A tryptophan on a loop of the target, a Rieske domain-containing protein, marks a site where aromatic rings mingle with charged side chains. The binder is an antibody Fv with a heavy chain (HC) and a light chain (LC), each numbered sequentially. All structures and verdicts on binding here are computed, and none has been tested by experiment.

Target sequence: MAQWVRLCGVGEAPAVGKVMESEAGGVEICLANVNGELSAIDNVCPHRQGPMGQGWLEGEAVVCPWHSWTFSLKTGLSEYPVHERVDVFAVRVEGEDVMVNLEPEPRGAGLNLSGGDGTRG

Starting design: VH: QVELVQSGAEVKKPGESLKISCKGSGYDLNDYWIGWVRQAPGKGLEWMGIIPLYNGKARYSPSFQGQVTISADKSISTAYLQWSSLKASDTAMYYCATMDFDGDDVDYWGQGTLVTVSS VL: DIALTQPASVSGSPGQSITISCTGTSSDSKSFALVSWYQQHPGKAPKLMIYDVNKRPSGVSNRFSGSKSGNTASLTISGLQAEDEADYYCSSPYVESKGEVFGGGTKLTVL

In silico complex, binder last:
């Protein structure tokens, strides 16, 4: 179910090539600006809850600042480590407001746990 | 059980190059990173940087950016720390570690490599 | 730069409880959020005693406990024993370090 809420003002959004932390509806969000296009993913890194919005961009991926776990802004899928994922949220601009849909984008069916069975490394 | 084994102690002169190693075993390390920590004689621990073995993309603490090179060869589960030109101030114990906090979380540290650089 | 400030030394007698403090100086509320404590005996690699502020790894005595209030974390060792004599380091994930930052260390002497 779509749940569009205001995330921030347009003037508060990150500059091109930057990310920031944000929050809406009790959900922590990493808001990113890649070449003028805003994207939003879960701010909470699945590793140790590191703040994704305090990280940086490498291409179209966000790097968690704590231990460099790296996630695609388009898919939420990890580039490092393999088989990890964060939620992706739809973003649109309405007037002077950046709006986010708190219902996450559908995840791909093929993502599974990291490759080791019974290992938590 | 992860085990990290480091290369042996080194005695070098200023200006010489050096590459020390940290070999991991016990697990598939695709989801692990290796961090490097320096401890100068009588001093505290200093974080140097991190390398995920899967992709080999090192990241450095600002104090060490451009001062050392961190690299990896994932085919042998090994991370490296190297200097192109050692200084006397590089004299220290160097530890590799991986700090994966899952389940009953246990850190894994190498035994350390003592590097002595003296004129 | 963030600094994790620890006292240079603390001391206690066998059977006492002691507390080692670790104070962060960052104004960012997520800096210093997750604190770890390491024990290091002379000539040995550090050993993780506490992670995520107050959690003990498997195999670490329940005499070791951690807490945090504001920008100050504390390691408490109860029932102090001679083998607890070591250096103790706090650490926290830190954006600028691309990993961790360590405190300067505290030498615990058991008298």
């Amino acid at each position: 179910m779509a749940q569009w809420v205001r995330l921030c003002g347009v003037g508060e959004a990150p500059a091109v090539g930057k990310v920031m932390e944000s929050e809406a509806g009790g959900v922590e969000i990493c808001l990113a600006n890649v070449n003028g296009e805003l994207s939003a993913i879960d701010n909470v890194c699945p590793h140790r809850q590191g703040p994704m919005g305090q990280g940086w961009l490498e291409g179209e991926a966000v790097v968690c600042p704590w231990h460099s776990w790296t996630f695609s802004l388009k898919t939420g899928l990890s580039e490092y480590p393999v088989h990890e994922r964060v939620d992706v949220f739809a973003v649109r601009v309405e007037g002077e407001d950046v709006m986010v849909n708190l219902e996450p984008e559908p995840r791909g069916a093929g993502l599974n746990l990291s490759g080791g069975d019974g290992t938590r490394g | 059980q992860v085990e990290l084994v480091q290369s042996g102690a080194e005695v070098k002169k200023p200006g010489e190059s050096l590459k020390i190693s940290c070999k991991g075993s016990g697990y598939d390390l695709n989801d692990y990173w290796i961090g490097w920590v320096r401890q100068a004689p009588g001093k505290g621990l200093e974080w140097m940087g991190i390398i995920p073995l899967y992709n080999g993309k090192a990241r450095y603490s600002p104090s060490f950016q451009g001062q050392v090179t961190i690299s990896a060869d994932k085919s042998i589960s090994t991370a490296y720390l190297q200097w192109s030109s050692l200084k006397a101030s590089d004299t220290a114990m160097y530890y590799c570690a991986t700090m994966d906090f899952d389940g009953d979380d246990v850190d894994y540290w190498g035994q350390g490599t003592l590097v002595t650089v003296s004129s | 730069d963030i600094a994790l400030t620890q006292p240079a030394s603390v001391s206690g007698s066998p059977g006492q409880s002691i507390t080692i403090s670790c104070t962060g100086t960052s104004s960012d509320s997520k800096s210093f959020a997750l604190v770890s404590w390491y024990q290091q005996h002379p000539g040995k690699a550090p050993k993780l005693m506490i992670y995520d502020v107050n959690k003990r790894p498997s195999g670490v005595s329940n005499r070791f406990s951690g807490s945090k209030s504001g920008n100050t974390a504390s390691l408490t060792i109860s029932g102090l024993q001679a083998e607890d004599e070591a250096d103790y380091y706090c650490s926290s994930p830190y954006v600028e370090s691309k990993g961790e930052v360590f405190g300067g260390g505290t030498k615990l002497t058991v008298l």

At the outset, LC L34 and P93 rest against that tryptophan, target W66, while HC W33, P52 and Y54 meet the loop carrying target Y80 and V82. Salt bridges join HC R59 to target E58, LC D52 to target R48, and LC K30 to target E21 and E28.

## Variant 1: LC 95 and 98

LC V95F/K98H leaves predicted binding about the same and is not kept. In CDR-L3, the phenylalanine retains valine's contact with target P65 but loses Q54, while histidine lies against target W56 as lysine did. Elsewhere, HC K57 gains a salt bridge to target E58, and HC R59 trades target S68 for W56. Gains and losses may cancel.

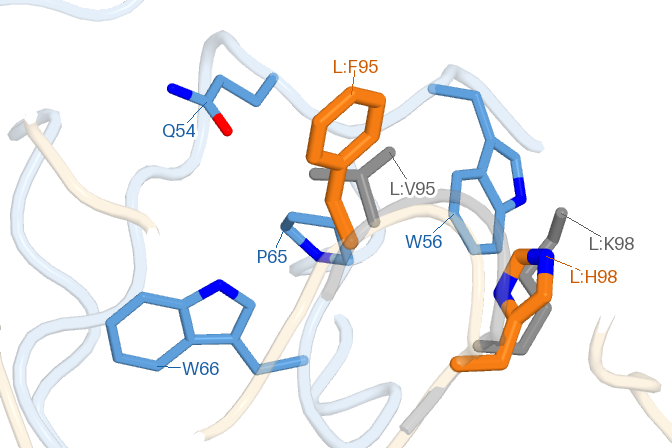
LC V95F/K98H near target Q54, W56 and P65, with old side chains gray, new ones orange and target residues blue. Here and below, any dashes link polar atoms that lie close in one sampled model; some don't hold up in repeat predictions, and the text doesn't count them.

## Variant 2: HC 30 and 101, LC 93

HC N30F/F101I with LC P93A is predicted to bind worse. HC N30 had no lasting contact, but HC F101 lay against target R48 and LC P93 against target W66. The variant cannot be placed reliably, so its contacts are unknown. Losing a flat ring beside arginine, or a rigid proline beside tryptophan, could be costly.

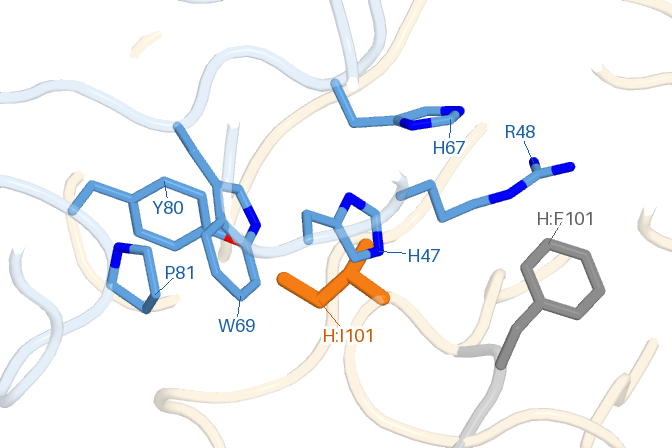
HC F101I, overlaid on the earlier pose, near target H47, R48 and H67.

## Variant 3: HC 59, LC 93

With HC R59D and LC P93M, the modelled interface deteriorates, and the starting design stays in place. No dependable arrangement emerges. Aspartate would put a negative charge where arginine paired with target E58, suggesting repulsion, though replacing the proline beside target W66 may also matter.

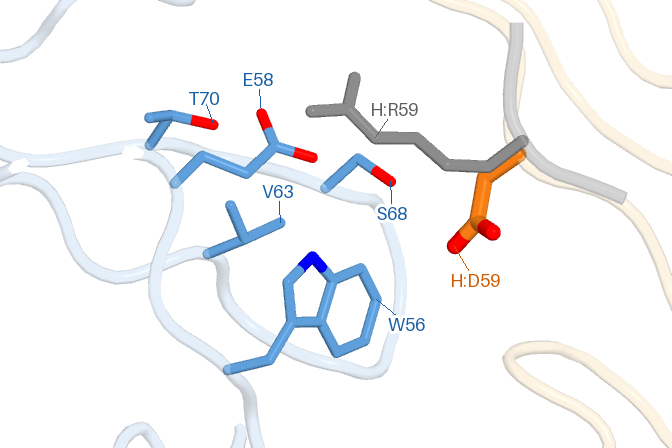
HC R59D, overlaid on the earlier pose, near target E58, V63 and S68.

## Variant 4: HC 30 and 31

HC N30T/D31Y is predicted to bind better and becomes the best design so far. In CDR-H1, aspartate only grazed target P81 and V82, whereas tyrosine packs against V82. Threonine brushes target Y80 and V82, and LC P93 adds contact with target H67. An aromatic ring plausibly suits this nonpolar patch better than a carboxylate, although neither edit is tested alone.

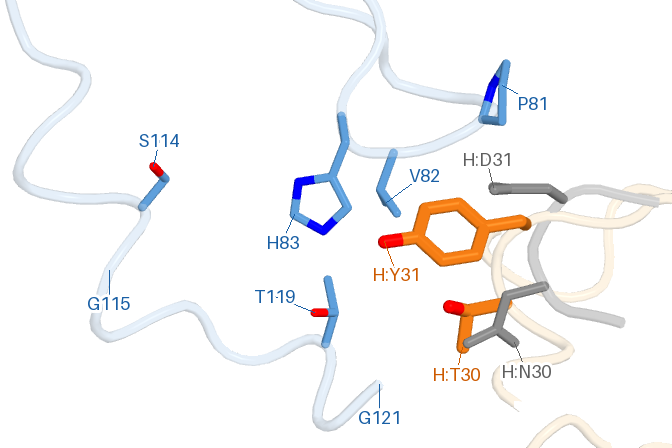
HC N30T/D31Y near target P81, V82 and H83.

## Variant 5: HC 54 and 100

HC Y54H/D100F makes little difference to predicted binding and is set aside. In CDR-H3, phenylalanine replaces aspartate's hydrogen bond and packing at target H47 with a backbone hydrogen bond, and leans on target H67. That added packing may be offset elsewhere: HC position 54 loses contact with target E79, and HC W33 loses its hydrogen bond to target Y80.

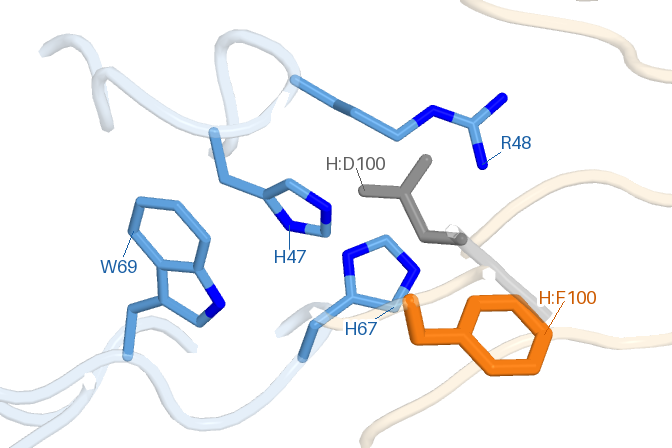
HC D100F near target H47, R48 and H67.

## Variant 6: LC 28 and 30

LC D28Q/K30N is expected to be a much weaker binder. In CDR-L1, D28 hydrogen-bonded to target Q54, while K30 paired with target E21 and E28 and touched P51. The new contacts are unresolved, but neutral amides cannot form salt bridges, so lost charge pairing is a likely cause.

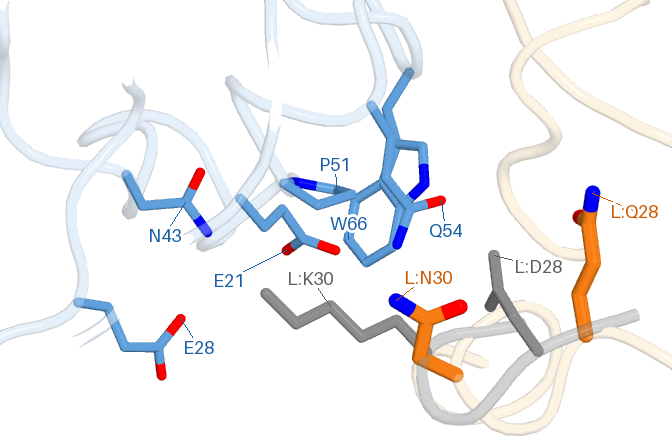
LC D28Q/K30N, overlaid on the earlier pose, near target E21, E28 and Q54.

## Variant 7: HC 59, LC 99

HC R59K with LC G99A is predicted to bind far worse. The arginine lay against target W56 and paired with E58, and the glycine skimmed target P65 and W66. With no trustworthy placement, explanations are tentative. Lysine keeps the charge but lacks arginine's flat, hydrogen-bonding head, while alanine may crowd or strain CDR-L3.

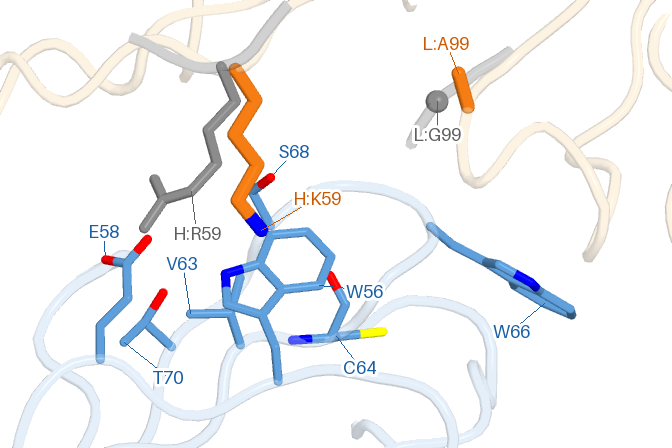
HC R59K and LC G99A, overlaid on the earlier pose, near target W56, E58 and W66.

## Variant 8: HC 33, LC 30 and 98

The modelled interface deteriorates sharply with HC W33L and LC K30F/K98S. HC W33 engaged target H67 and Y80, LC K30 paired with target E21 and E28, and LC K98 lay along target W56. Where this variant sits is uncertain, and the loss of ring, charge or reach could each contribute.

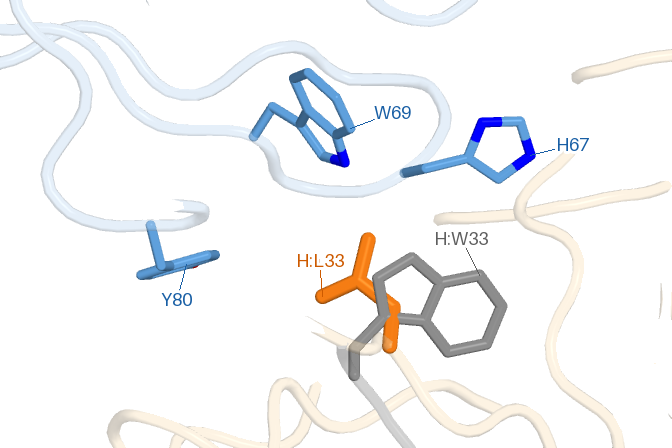
HC W33L near target H67, W69 and Y80.

## Variant 9: LC 30 and 100

LC K30Y/E100Q is predicted to bind much worse and finds no clear position on the target. Tyrosine cannot reproduce lysine's salt bridges to target E21 and E28. Glutamine could in principle keep glutamate's hydrogen bond to target H67, but lacks its charge. Every replacement of LC K30 has fared badly, though always alongside other edits.

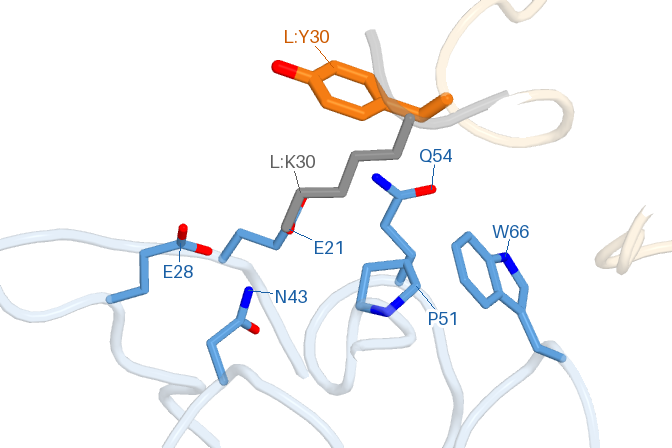
LC K30Y, overlaid on the earlier pose, near target E21, E28 and P51.

## Variant 10: HC 31 and 52, LC 99

Combining HC Y31F/P52N with LC G99N is expected to give a far weaker binder. HC Y31 and P52 rested on target V82 and Y80 respectively, and LC G99 sat close to target W66. The new geometry is undetermined. Phenylalanine preserves the ring, so suspicion falls more on replacing proline and glycine, both of which shape loops.

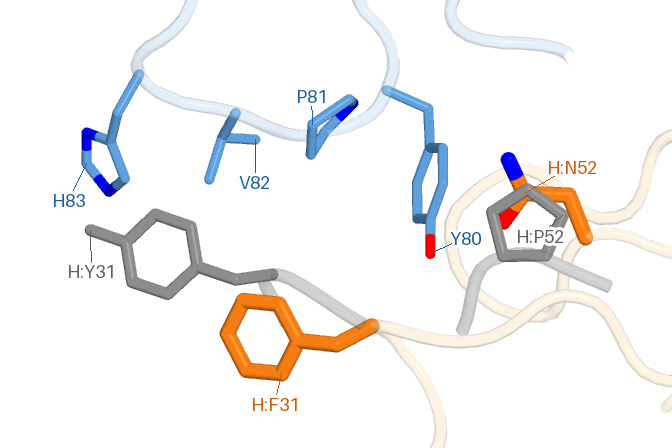
HC Y31F/P52N near target Y80, P81 and V82.

## Variant 11: LC 51 and 98

LC Y51W/K98R makes the modelled interface deteriorate greatly, so variant 4 remains the best design so far. The framework tyrosine only brushed target R48, and the lysine lay against target W56. No reliable complex emerges, and the old contacts do not explain so large an effect from such conservative edits.

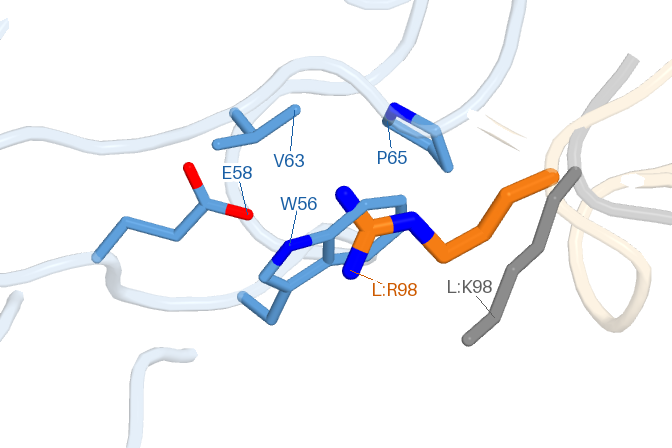
LC K98R, overlaid on the earlier pose, near target W56 and E58.

## Variant 12: HC 32 and 50, LC 94

With HC Y32K/I50L and LC Y94S, the modelled interface improves, and all three edits carry forward. Their own contacts stay light: HC K32 grazes target Y80, HC L50 adds target W66 to H67 and S68, and LC S94 adds target W66 to P65.

The benefit may be indirect. HC R59 gains a hydrogen bond to target S68, and the backbones of LC G99 and target W66 now hydrogen-bond, although LC K30 loses contact with target P51.

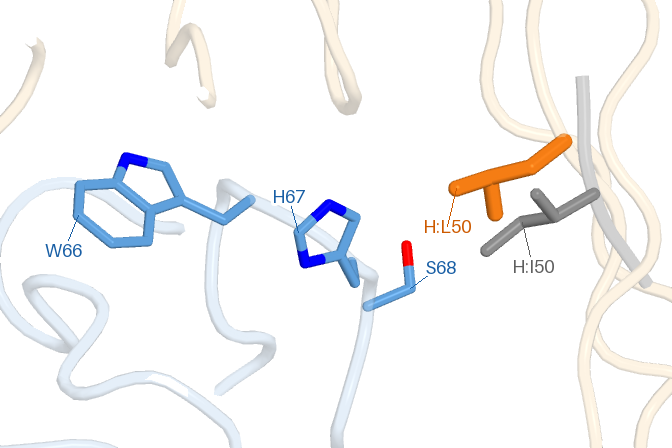
HC I50L near target W66, H67 and S68.

## Variant 13: HC 32, LC 36

HC K32Y with LC S36D is predicted to bind far better and becomes the best design so far. Serine scarcely reached target R48, whereas aspartate forms a salt bridge with it. The restored HC Y32 only skims target Y80, but its neighbours shift. HC T30 gains packing and a backbone hydrogen bond with target V82, and HC Y31 moves from target V82 to W69.

Packing is lost between HC W33 and target Y80, and between HC Y54 and target E79. The new charge pair is an appealing explanation for the gain, but the CDR-H1 rearrangement may share the credit.

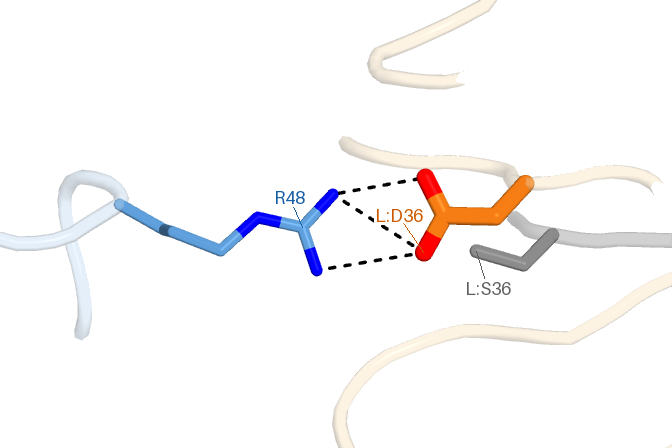
LC S36D beside target R48.

## Variant 14: HC 33 and 52

HC W33L/P52N is expected to be a much weaker binder and is not kept. Leucine still meets target H67, and asparagine still meets target Y80, but the backbone hydrogen bond from HC position 33 to Y80 disappears. HC T30 also loses its hold on target V82, and HC Y31 on target W69. The tryptophan, the proline or both probably help position CDR-H1.

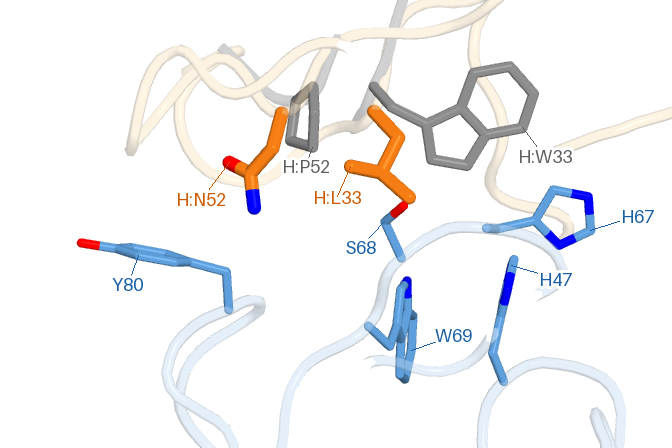
HC W33L/P52N near target H67, W69 and Y80.

## What the target wants

The best design overall is variant 13, which carries HC N30T/D31Y/I50L and LC S36D/Y94S and is predicted to bind far better than the start.

Final design: VH: QVELVQSGAEVKKPGESLKISCKGSGYDLTYYWIGWVRQAPGKGLEWMGLIPLYNGKARYSPSFQGQVTISADKSISTAYLQWSSLKASDTAMYYCATMDFDGDDVDYWGQGTLVTVSS VL: DIALTQPASVSGSPGQSITISCTGTSSDSKSFALVDWYQQHPGKAPKLMIYDVNKRPSGVSNRFSGSKSGNTASLTISGLQAEDEADYYCSSPSVESKGEVFGGGTKLTVL

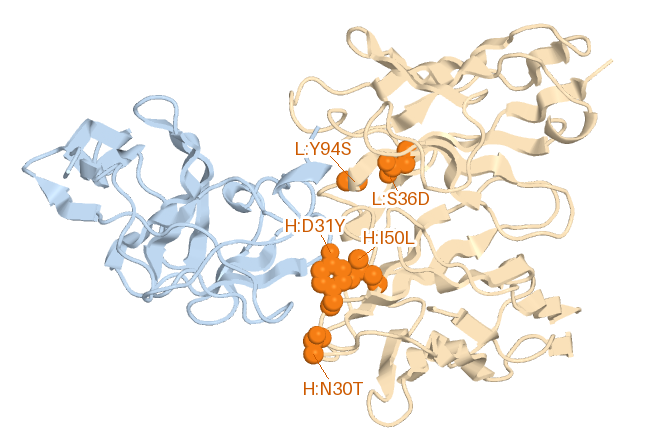
The final complex, with the target pale blue, the binder pale orange and side chains that differ from the start as orange spheres.

The predictions favor complementary charges: acidic side chains at LC 36, 52 and 100 around target R48, lysine at LC 30 facing target E28, and HC K57 and R59 beside target E58.

They also favor rings and nonpolar surfaces against the target's loops. HC Y31, W33, P52 and Y54 gather around target Y80, with HC T30 on target V82. LC L34 and P93 cover target W66, HC L50 meets target H67, and HC F101 lies against target R48. Glycine at LC 99 appears to suit the close backbone approach to target W66.

The predictions argue against removing the positive charge at LC 30, replacing HC R59, enlarging LC G99, or giving up HC W33 and the interface prolines. Each warning rests on combined edits, so individual blame is uncertain. Even substitutions that preserve charge deserve caution, since side-chain shape may matter as well.